# A minibinder interface on prefoldin subunit alpha

The target, prefoldin subunit alpha from the TACK group, has the sequence: MRKFDRKEIEEEVGRLYAQITTLNSIADALKEQGEIIQRQLIDLQLALETLNEISKMEKNHKVILPLGSQIMIDAILVDNEYAYVNVGSNVIIKKSNKDVREMLEKRMEVLQKQQIEIQQKLTETLSGIEYLQNQLNTLIQQLREKGTQG

The starting design is a 66-residue minibinder: SEKRVSSEELQKIFSSLAEKYKDLPQEFQIFISLYYTRLAGEKGPPASEVEKVVEKIERFGELLSQ

Folding the sequences together gives this model.
């Protein structure tokens, strides 16, 4: 490694600091994306569990329907085999509960794969930050030593 | 031989769950209500079954409250 003068070290410190700042922004974005995906997975899990309980009931099963504000009314669950699904562009299709379950499970699989990819990218980004911080600390120490000598 | 839960106890348990999570979306109140309806229909469901249901409801409720 060639000998650096003080100005060259100061320029490298500035460059490393800018790179670290950029990587921290990327890491923050990846964390936010991961939180969004985790919430989507929880929502899908709740929908799947609710559908499973409905599927166990008989047609016209009496249920209690909450209205909000701690008010509940009696209702009848007319259909235990089919549900309506919004498939995009405000198009609603009637599907069997089995088909809806399969659709929800496929959506979960896609989100789980995305979660793994985001975690991998986050791990790589954090490792890159650590490496650059070590380099930054080394250069800062060199500046302190050159200032003392010089 | 297994301990059973009375209708009065069941109503108190599920009323408490509904109140605890009252600020969560309507979908979760429907989820709670479906379990209550099923267990109330059993007329003295086993305490172990009620406990498992309560644990599931609370697990989802805490996750949704984050």
């Amino acid at each position: 490694m060639r000998k650096f003068d003080r100005k060259e070290i100061e320029e490298e410190v500035g460059r490393l600091y800018a790179q670290i700042t950029t990587l921290n922004s990327i890491a923050d974005a990846l964390k936010e994306q991961g939180e969004i995906i985790q919430r989507q997975l929880i929502d899908l899990q709740l929908a799947l569990e609710t559908l499973n309980e409905i599927s166990k009931m008989e047609k016209n099963h009496k249920v209690i329907l909450p209205l909000g504000s701690q008010i509940m009314i009696d209702a009848i669950l007319v259909d235990n085999e089919y549900a309506y699904v919004n498939v995009g562009s405000n198009v609603i299709i009637k599907k069997s509960n089995k088909d809806v379950r399969e659709m929800l499970e496929k959506r979960m699989e896609v989100l789980q794969k995305q979660q793994i990819e985001i975690q991998q990218k986050l791990t790589e980004t954090l490792s890159g930050i650590e490496y650059l911080q070590n380099q930054l600390n080394t250069l800062i120490q060199q500046l302190r030593e050159k200032g003392t000598q010089g | 031989s297994e301990k059973r839960v009375s209708s009065e106890e069941l109503q108190k348990i599920f009323s408490s769950l509904a109140e605890k999570y009252k600020d969560l979306p309507q979908e979760f109140q429907i989820f709670i209500s479906l379990y209550y309806t099923r267990l109330a229909g059993e007329k003295g469901p086993p305490a172990s079954e009620v406990e498992k249901v309560v644990e599931k409801i609370e697990r989802f409720g805490e996750l949704l409250s984050q």

The site combines a helical face of the target, running from I42 to K56, with strand residues from H61 to G68 and the loop residues M57 and Q70. The binder's second helix touches both the helical face and the strand, mixing nonpolar packing with hydrogen bonds to the target's backbone. Its third helix lies against the target between I42 and E49, and its first helix reaches target Q70.

All structures and effects described here are computed, and none has been confirmed by experiment. Each mutant carries one swap and is compared with the working design, the best sequence up to that point.

## The binder's edges and central helix

The first swap, Q66D, changes the binder's terminal residue, which only grazes target R39. Predicted binding is essentially unchanged, and the starting sequence remains the working design. The aspartate finds no lasting partner, perhaps because the chain end is too mobile to hold a salt bridge with the arginine.

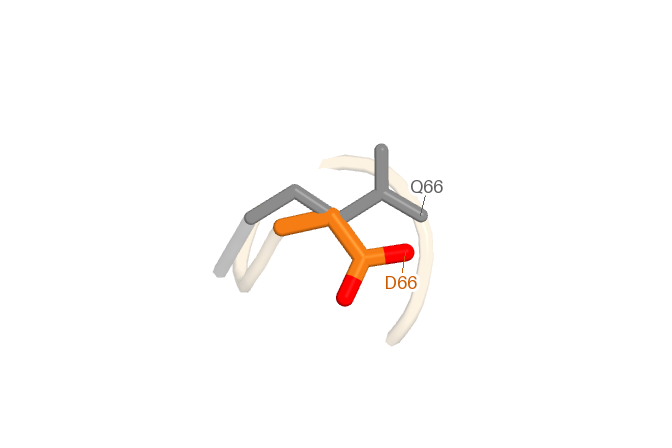
Q66D, with no target residue near enough to draw; close-ups show the old side chain in gray, the new one in orange and target residues in blue. In every panel, a dashed line is a polar contact in that particular model; the text follows the consensus of the predictions, so the two can differ.

K22S shortens a binder loop residue that brushes target Q70. The prediction hardly moves, so the lysine stays. Serine touches Q70 just as lightly, and binder E19 loses its hydrogen bond to Q70 at no evident cost.

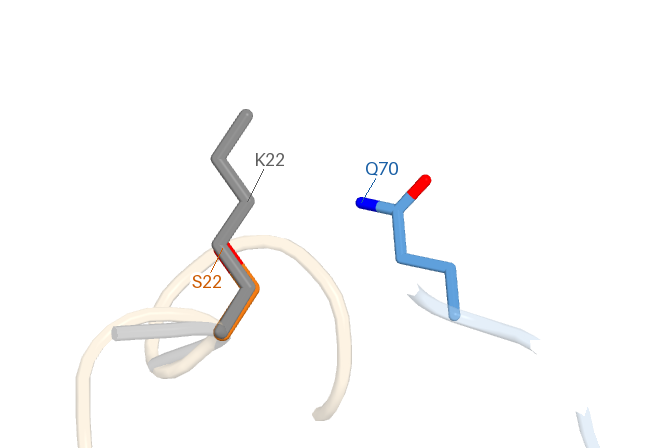
K22S beside target Q70.

In the binder's second helix, F31W enlarges a ring that rests against target L46, E49 and T50. This mutant is predicted to bind worse and is set aside. The tryptophan cannot be placed reliably, so its contacts are unknown; a plausible inference is that the indole is too bulky for a space that suits a phenyl ring.

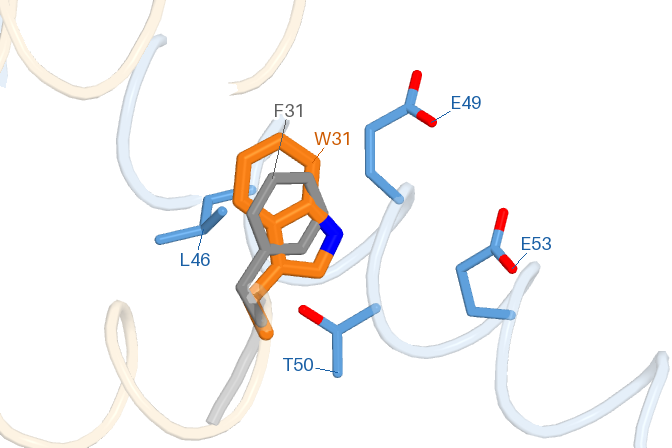
F31W among target L46, E49, T50 and E53.

Q66K puts a positive charge at the binder's terminus, where glutamine skims target R39. There is neither a predicted gain nor a loss, and the swap is dropped. Like aspartate, lysine makes no persistent contact, which suggests that charge matters little here.

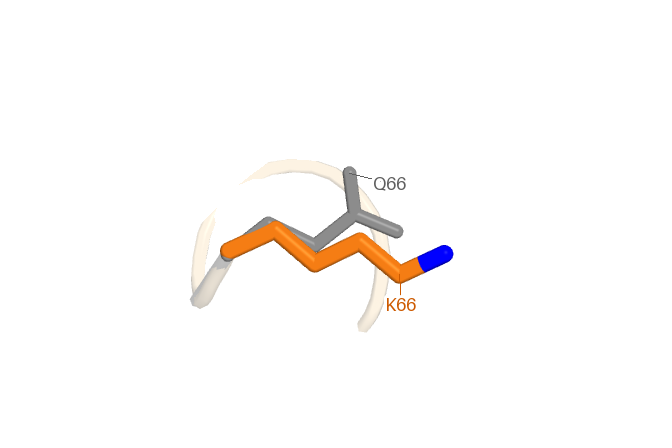
Q66K, with no target residue close enough to show.

## The target's strand and helical face

T37L replaces a binder threonine that sits against target V63 and hydrogen-bonds to the backbone of target I64. The result is a large predicted loss, and threonine is retained. No dependable geometry emerges for the leucine. It is both larger and unable to form a side-chain hydrogen bond, and either property could be costly so close to the strand.

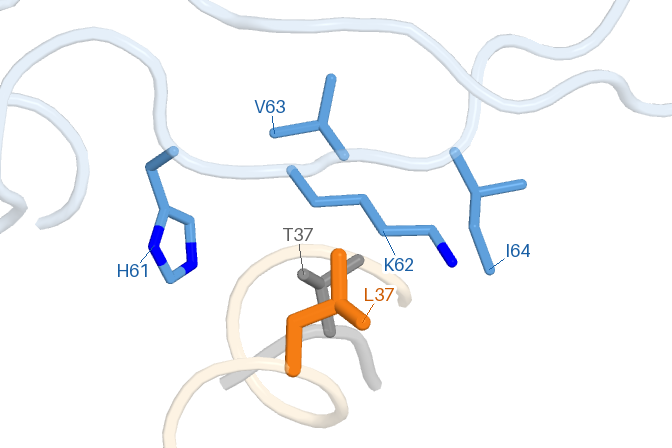
T37L facing target H61, K62, V63 and I64.

On the binder's third helix, L63I reshapes a side chain that leans on target I42. Binding is predicted to be worse, so leucine stays. Isoleucine still meets I42, and the contacts do not explain the loss, although branching next to the backbone may fit this helix less well.

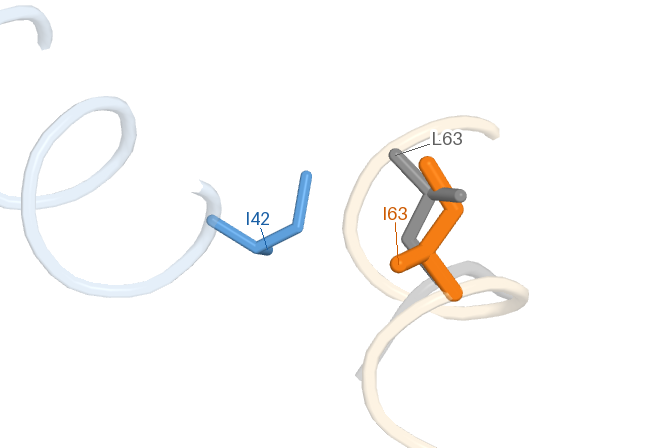
L63I next to target I42.

T37K puts a long, charged side chain in place of the binder threonine at target V63 and I64. The mutant shows a predicted loss and is discarded. Lysine lies along target K62, V63 and I64 and forms a salt bridge with target D74, but the hydrogen bond to the strand disappears and binder S33 loses contact with target P66. The added length probably disturbs the fit by more than the charge pair repays.

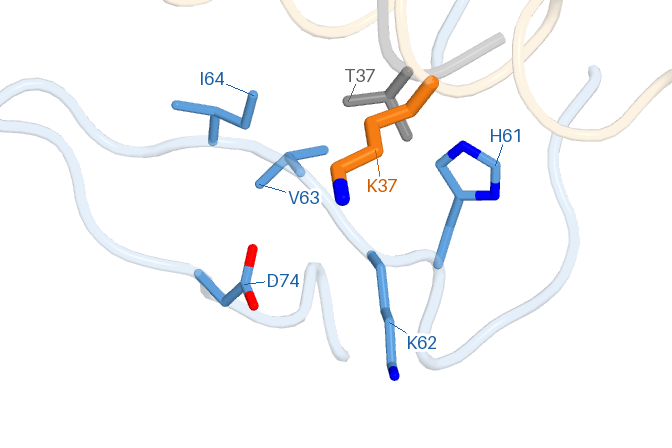
T37K with target H61, K62, V63, I64 and D74.

Y35S removes a ring from the binder's second helix, where tyrosine both presses against target E53 and hydrogen-bonds to it. The swap brings a large predicted gain, and this mutant becomes the working design. Serine scarcely reaches E53, but binder F31 and R38 now pack against that glutamate, with R38 also coming near the like charge of target K56. The tyrosine may have been keeping its neighbours from a closer fit, despite its own favorable-looking contacts.

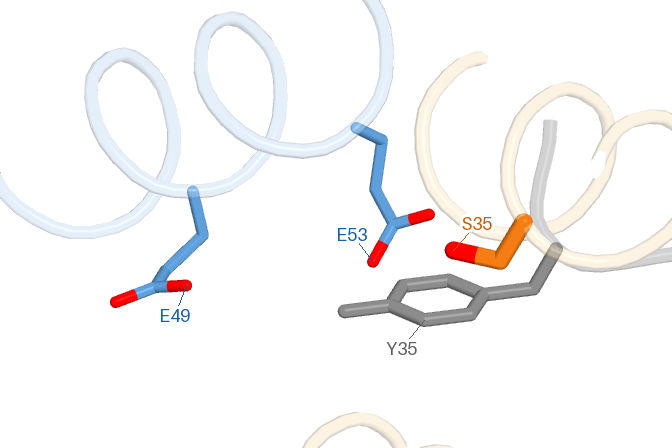
Y35S near target E49 and E53.

I30V trims a carbon from a binder residue resting on target P66. The modelled effect is negligible, and isoleucine is kept. Valine also reaches the proline ring, so the extra carbon appears dispensable.

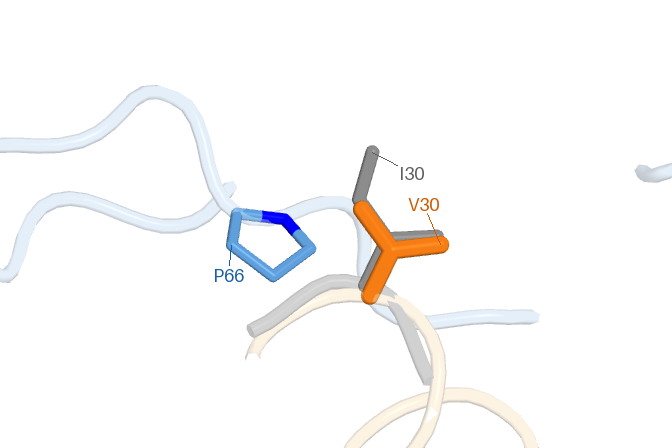
I30V against target P66.

Near the end of the binder's third helix, L64Q replaces a leucine that contacts target R39 and I42. A predicted loss follows, leaving the working design as it is. Glutamine keeps the contact with I42 but gives up R39, and its polar amide is probably a poorer cover for this nonpolar patch.

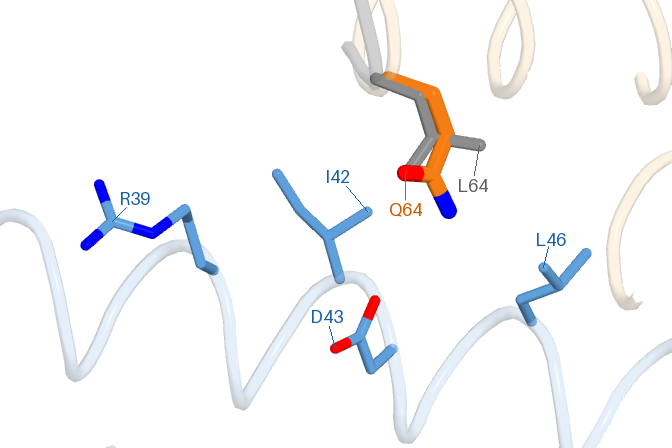
L64Q with target R39, I42, D43 and L46.

S35H returns a ring to binder position 35, where serine lightly touches target E53. The mutant is predicted to bind worse, and serine stays. Histidine settles against E53, while binder F31 and R38 lose their packing there and R38 also parts from target M57. Together with the tyrosine result, this suggests that a ring here displaces more useful contacts.

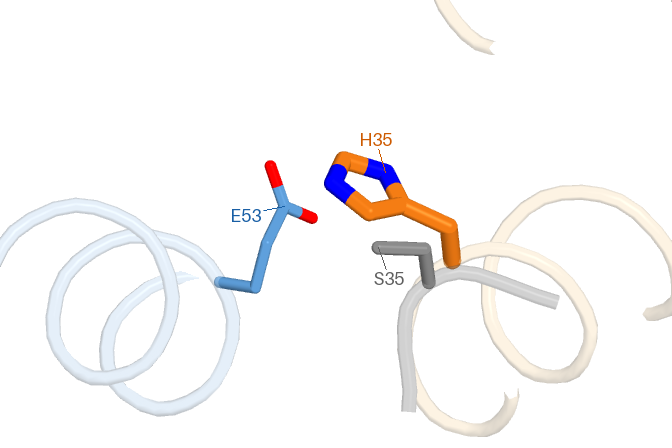
S35H beside target E53.

## The target's Q70 loop and I42 patch

E19R reverses the charge of a residue in the binder's first helix that hydrogen-bonds to target Q70. Predicted binding holds level, and the swap is not adopted. Arginine has no stable contact with the target, again implying that the bond contributes little.

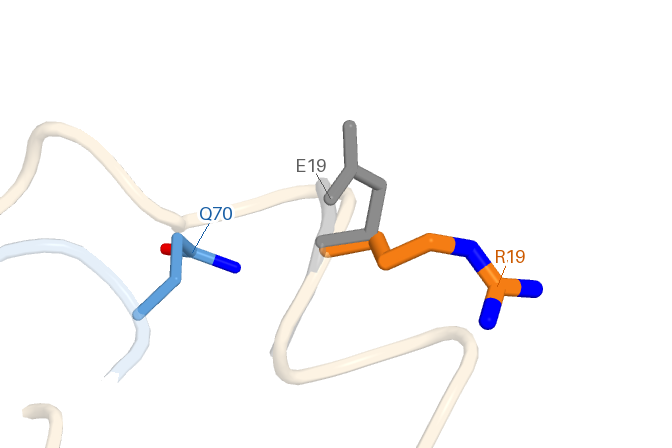
E19R near target Q70.

L63A cuts back a binder leucine lying on target I42. No clear predicted change results, so the working design keeps leucine. Alanine still touches I42. Since so small a residue suffices, the earlier loss with isoleucine more likely reflects shape than a need for leucine's bulk.

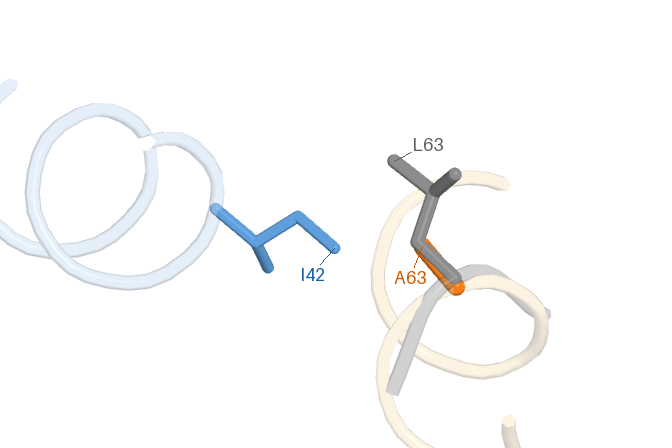
L63A next to target I42.

E19D keeps the charge but shortens the binder side chain that bonds to target Q70. This mutant is predicted to bind about equally well and is not carried forward. Aspartate only just reaches Q70; a polar contact at the rim may be worth little because water can replace it.

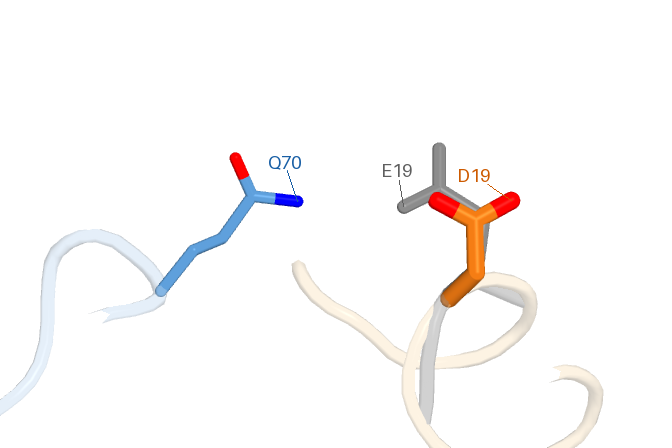
E19D near target Q70.

## The target's strand and the periphery

T37Q offers a longer polar side chain at binder position 37, where the working design's threonine now simply rests on target V63. The predicted loss is large, and the swap is rejected. Glutamine contacts target V63 and I64 and hydrogen-bonds to the I64 backbone, yet binder Q29 and S33 come off target P66 and binder E19 loses its bond to target Q70. A hydrogen bond to the strand apparently cannot compensate for excess length.

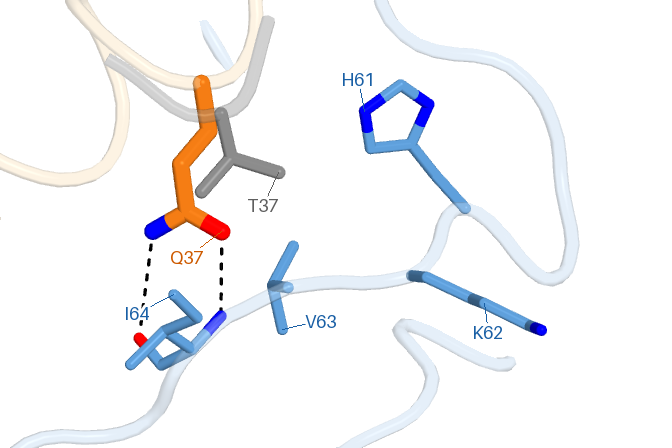
T37Q facing target H61, K62, V63 and I64.

T37S takes the methyl group from the same binder threonine at target V63. The mutant is predicted to bind better and becomes the working design. Serine keeps the V63 contact and hydrogen-bonds to the backbone of target I64, while its own backbone bonds to target H61. Given that leucine, lysine and glutamine all fare worse than threonine, the smaller residue probably lets the helix sit more snugly against the strand.

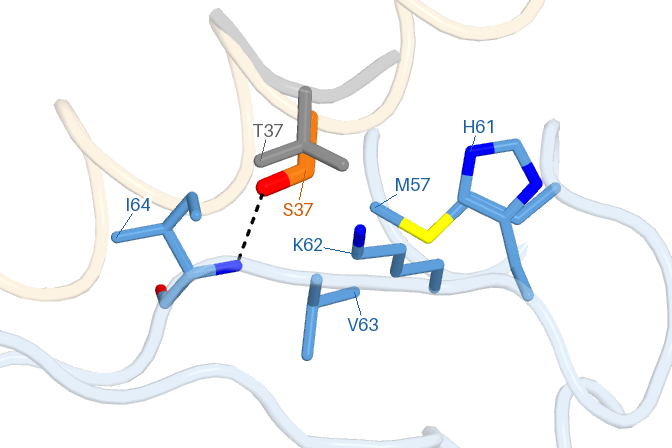
T37S with target M57, H61, K62, V63 and I64.

E27Q neutralizes a residue in the binder's second helix that has only a glancing contact with target L46. The prediction stays about the same, and glutamate remains. Glutamine packs against L46 and hydrogen-bonds to the backbone of target D43; why these additions bring no benefit is unclear.

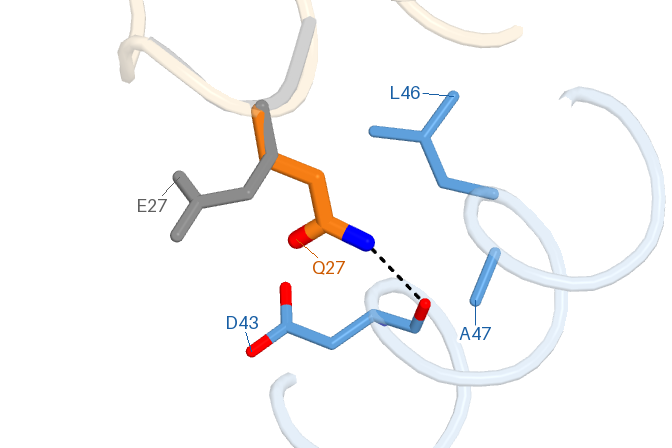
E27Q beside target D43, L46 and A47.

K52A removes a lysine from the binder's third helix that has no consistent contact with the target. Predicted binding is unaffected, and the swap is left out. Alanine makes no lasting contact either, as expected of a position outside the interface.

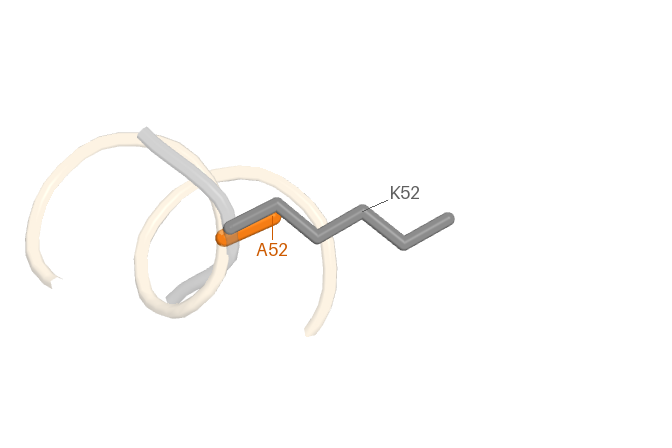
K52A, with no target residue within drawing range.

## The interface as a whole

The best design carries Y35S and T37S and shows a large predicted gain over the start. Its sequence is: SEKRVSSEELQKIFSSLAEKYKDLPQEFQIFISLSYSRLAGEKGPPASEVEKVVEKIERFGELLSQ

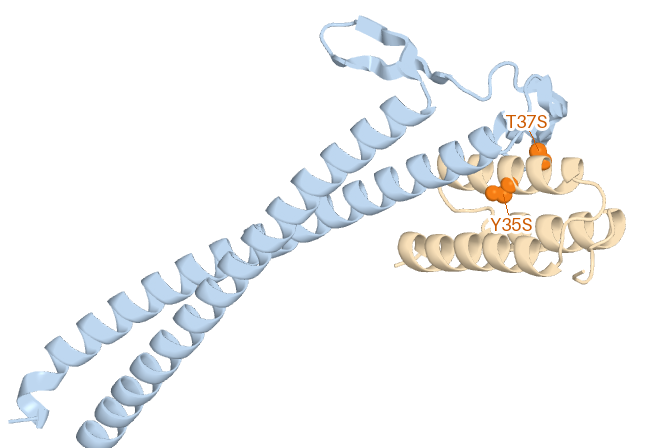
The final complex, with the target in pale blue, the binder in pale orange and the side chains changed by Y35S and T37S as orange spheres.

The predictions favor a binder that covers this target's nonpolar surface with its second and third helices. Binder F28, F31 and F60 gather around target L46, and binder L34 meets target I54, M57 and V63. Along the strand, binder Y36 covers target I64, and binder Q26, Q29, I30 and S33 engage target P66. Salt bridges join binder R38 to target E53 and binder K56 to target E49. Most of these positions are never varied, so their importance is inferred from the modelled structure.

Among the binder positions tested, the predictions favor serine at 35, which seems to leave room around target E53, and serine at 37, small yet able to hydrogen-bond to the strand. They also prefer phenylalanine at 31 and leucine at 64, accept leucine or alanine at 63, and are indifferent to the swaps tried at 19, 22, 27, 30, 52 and 66. They argue against a ring at 35, side chains larger than threonine at 37, tryptophan at 31, isoleucine at 63 and a polar glutamine at 64.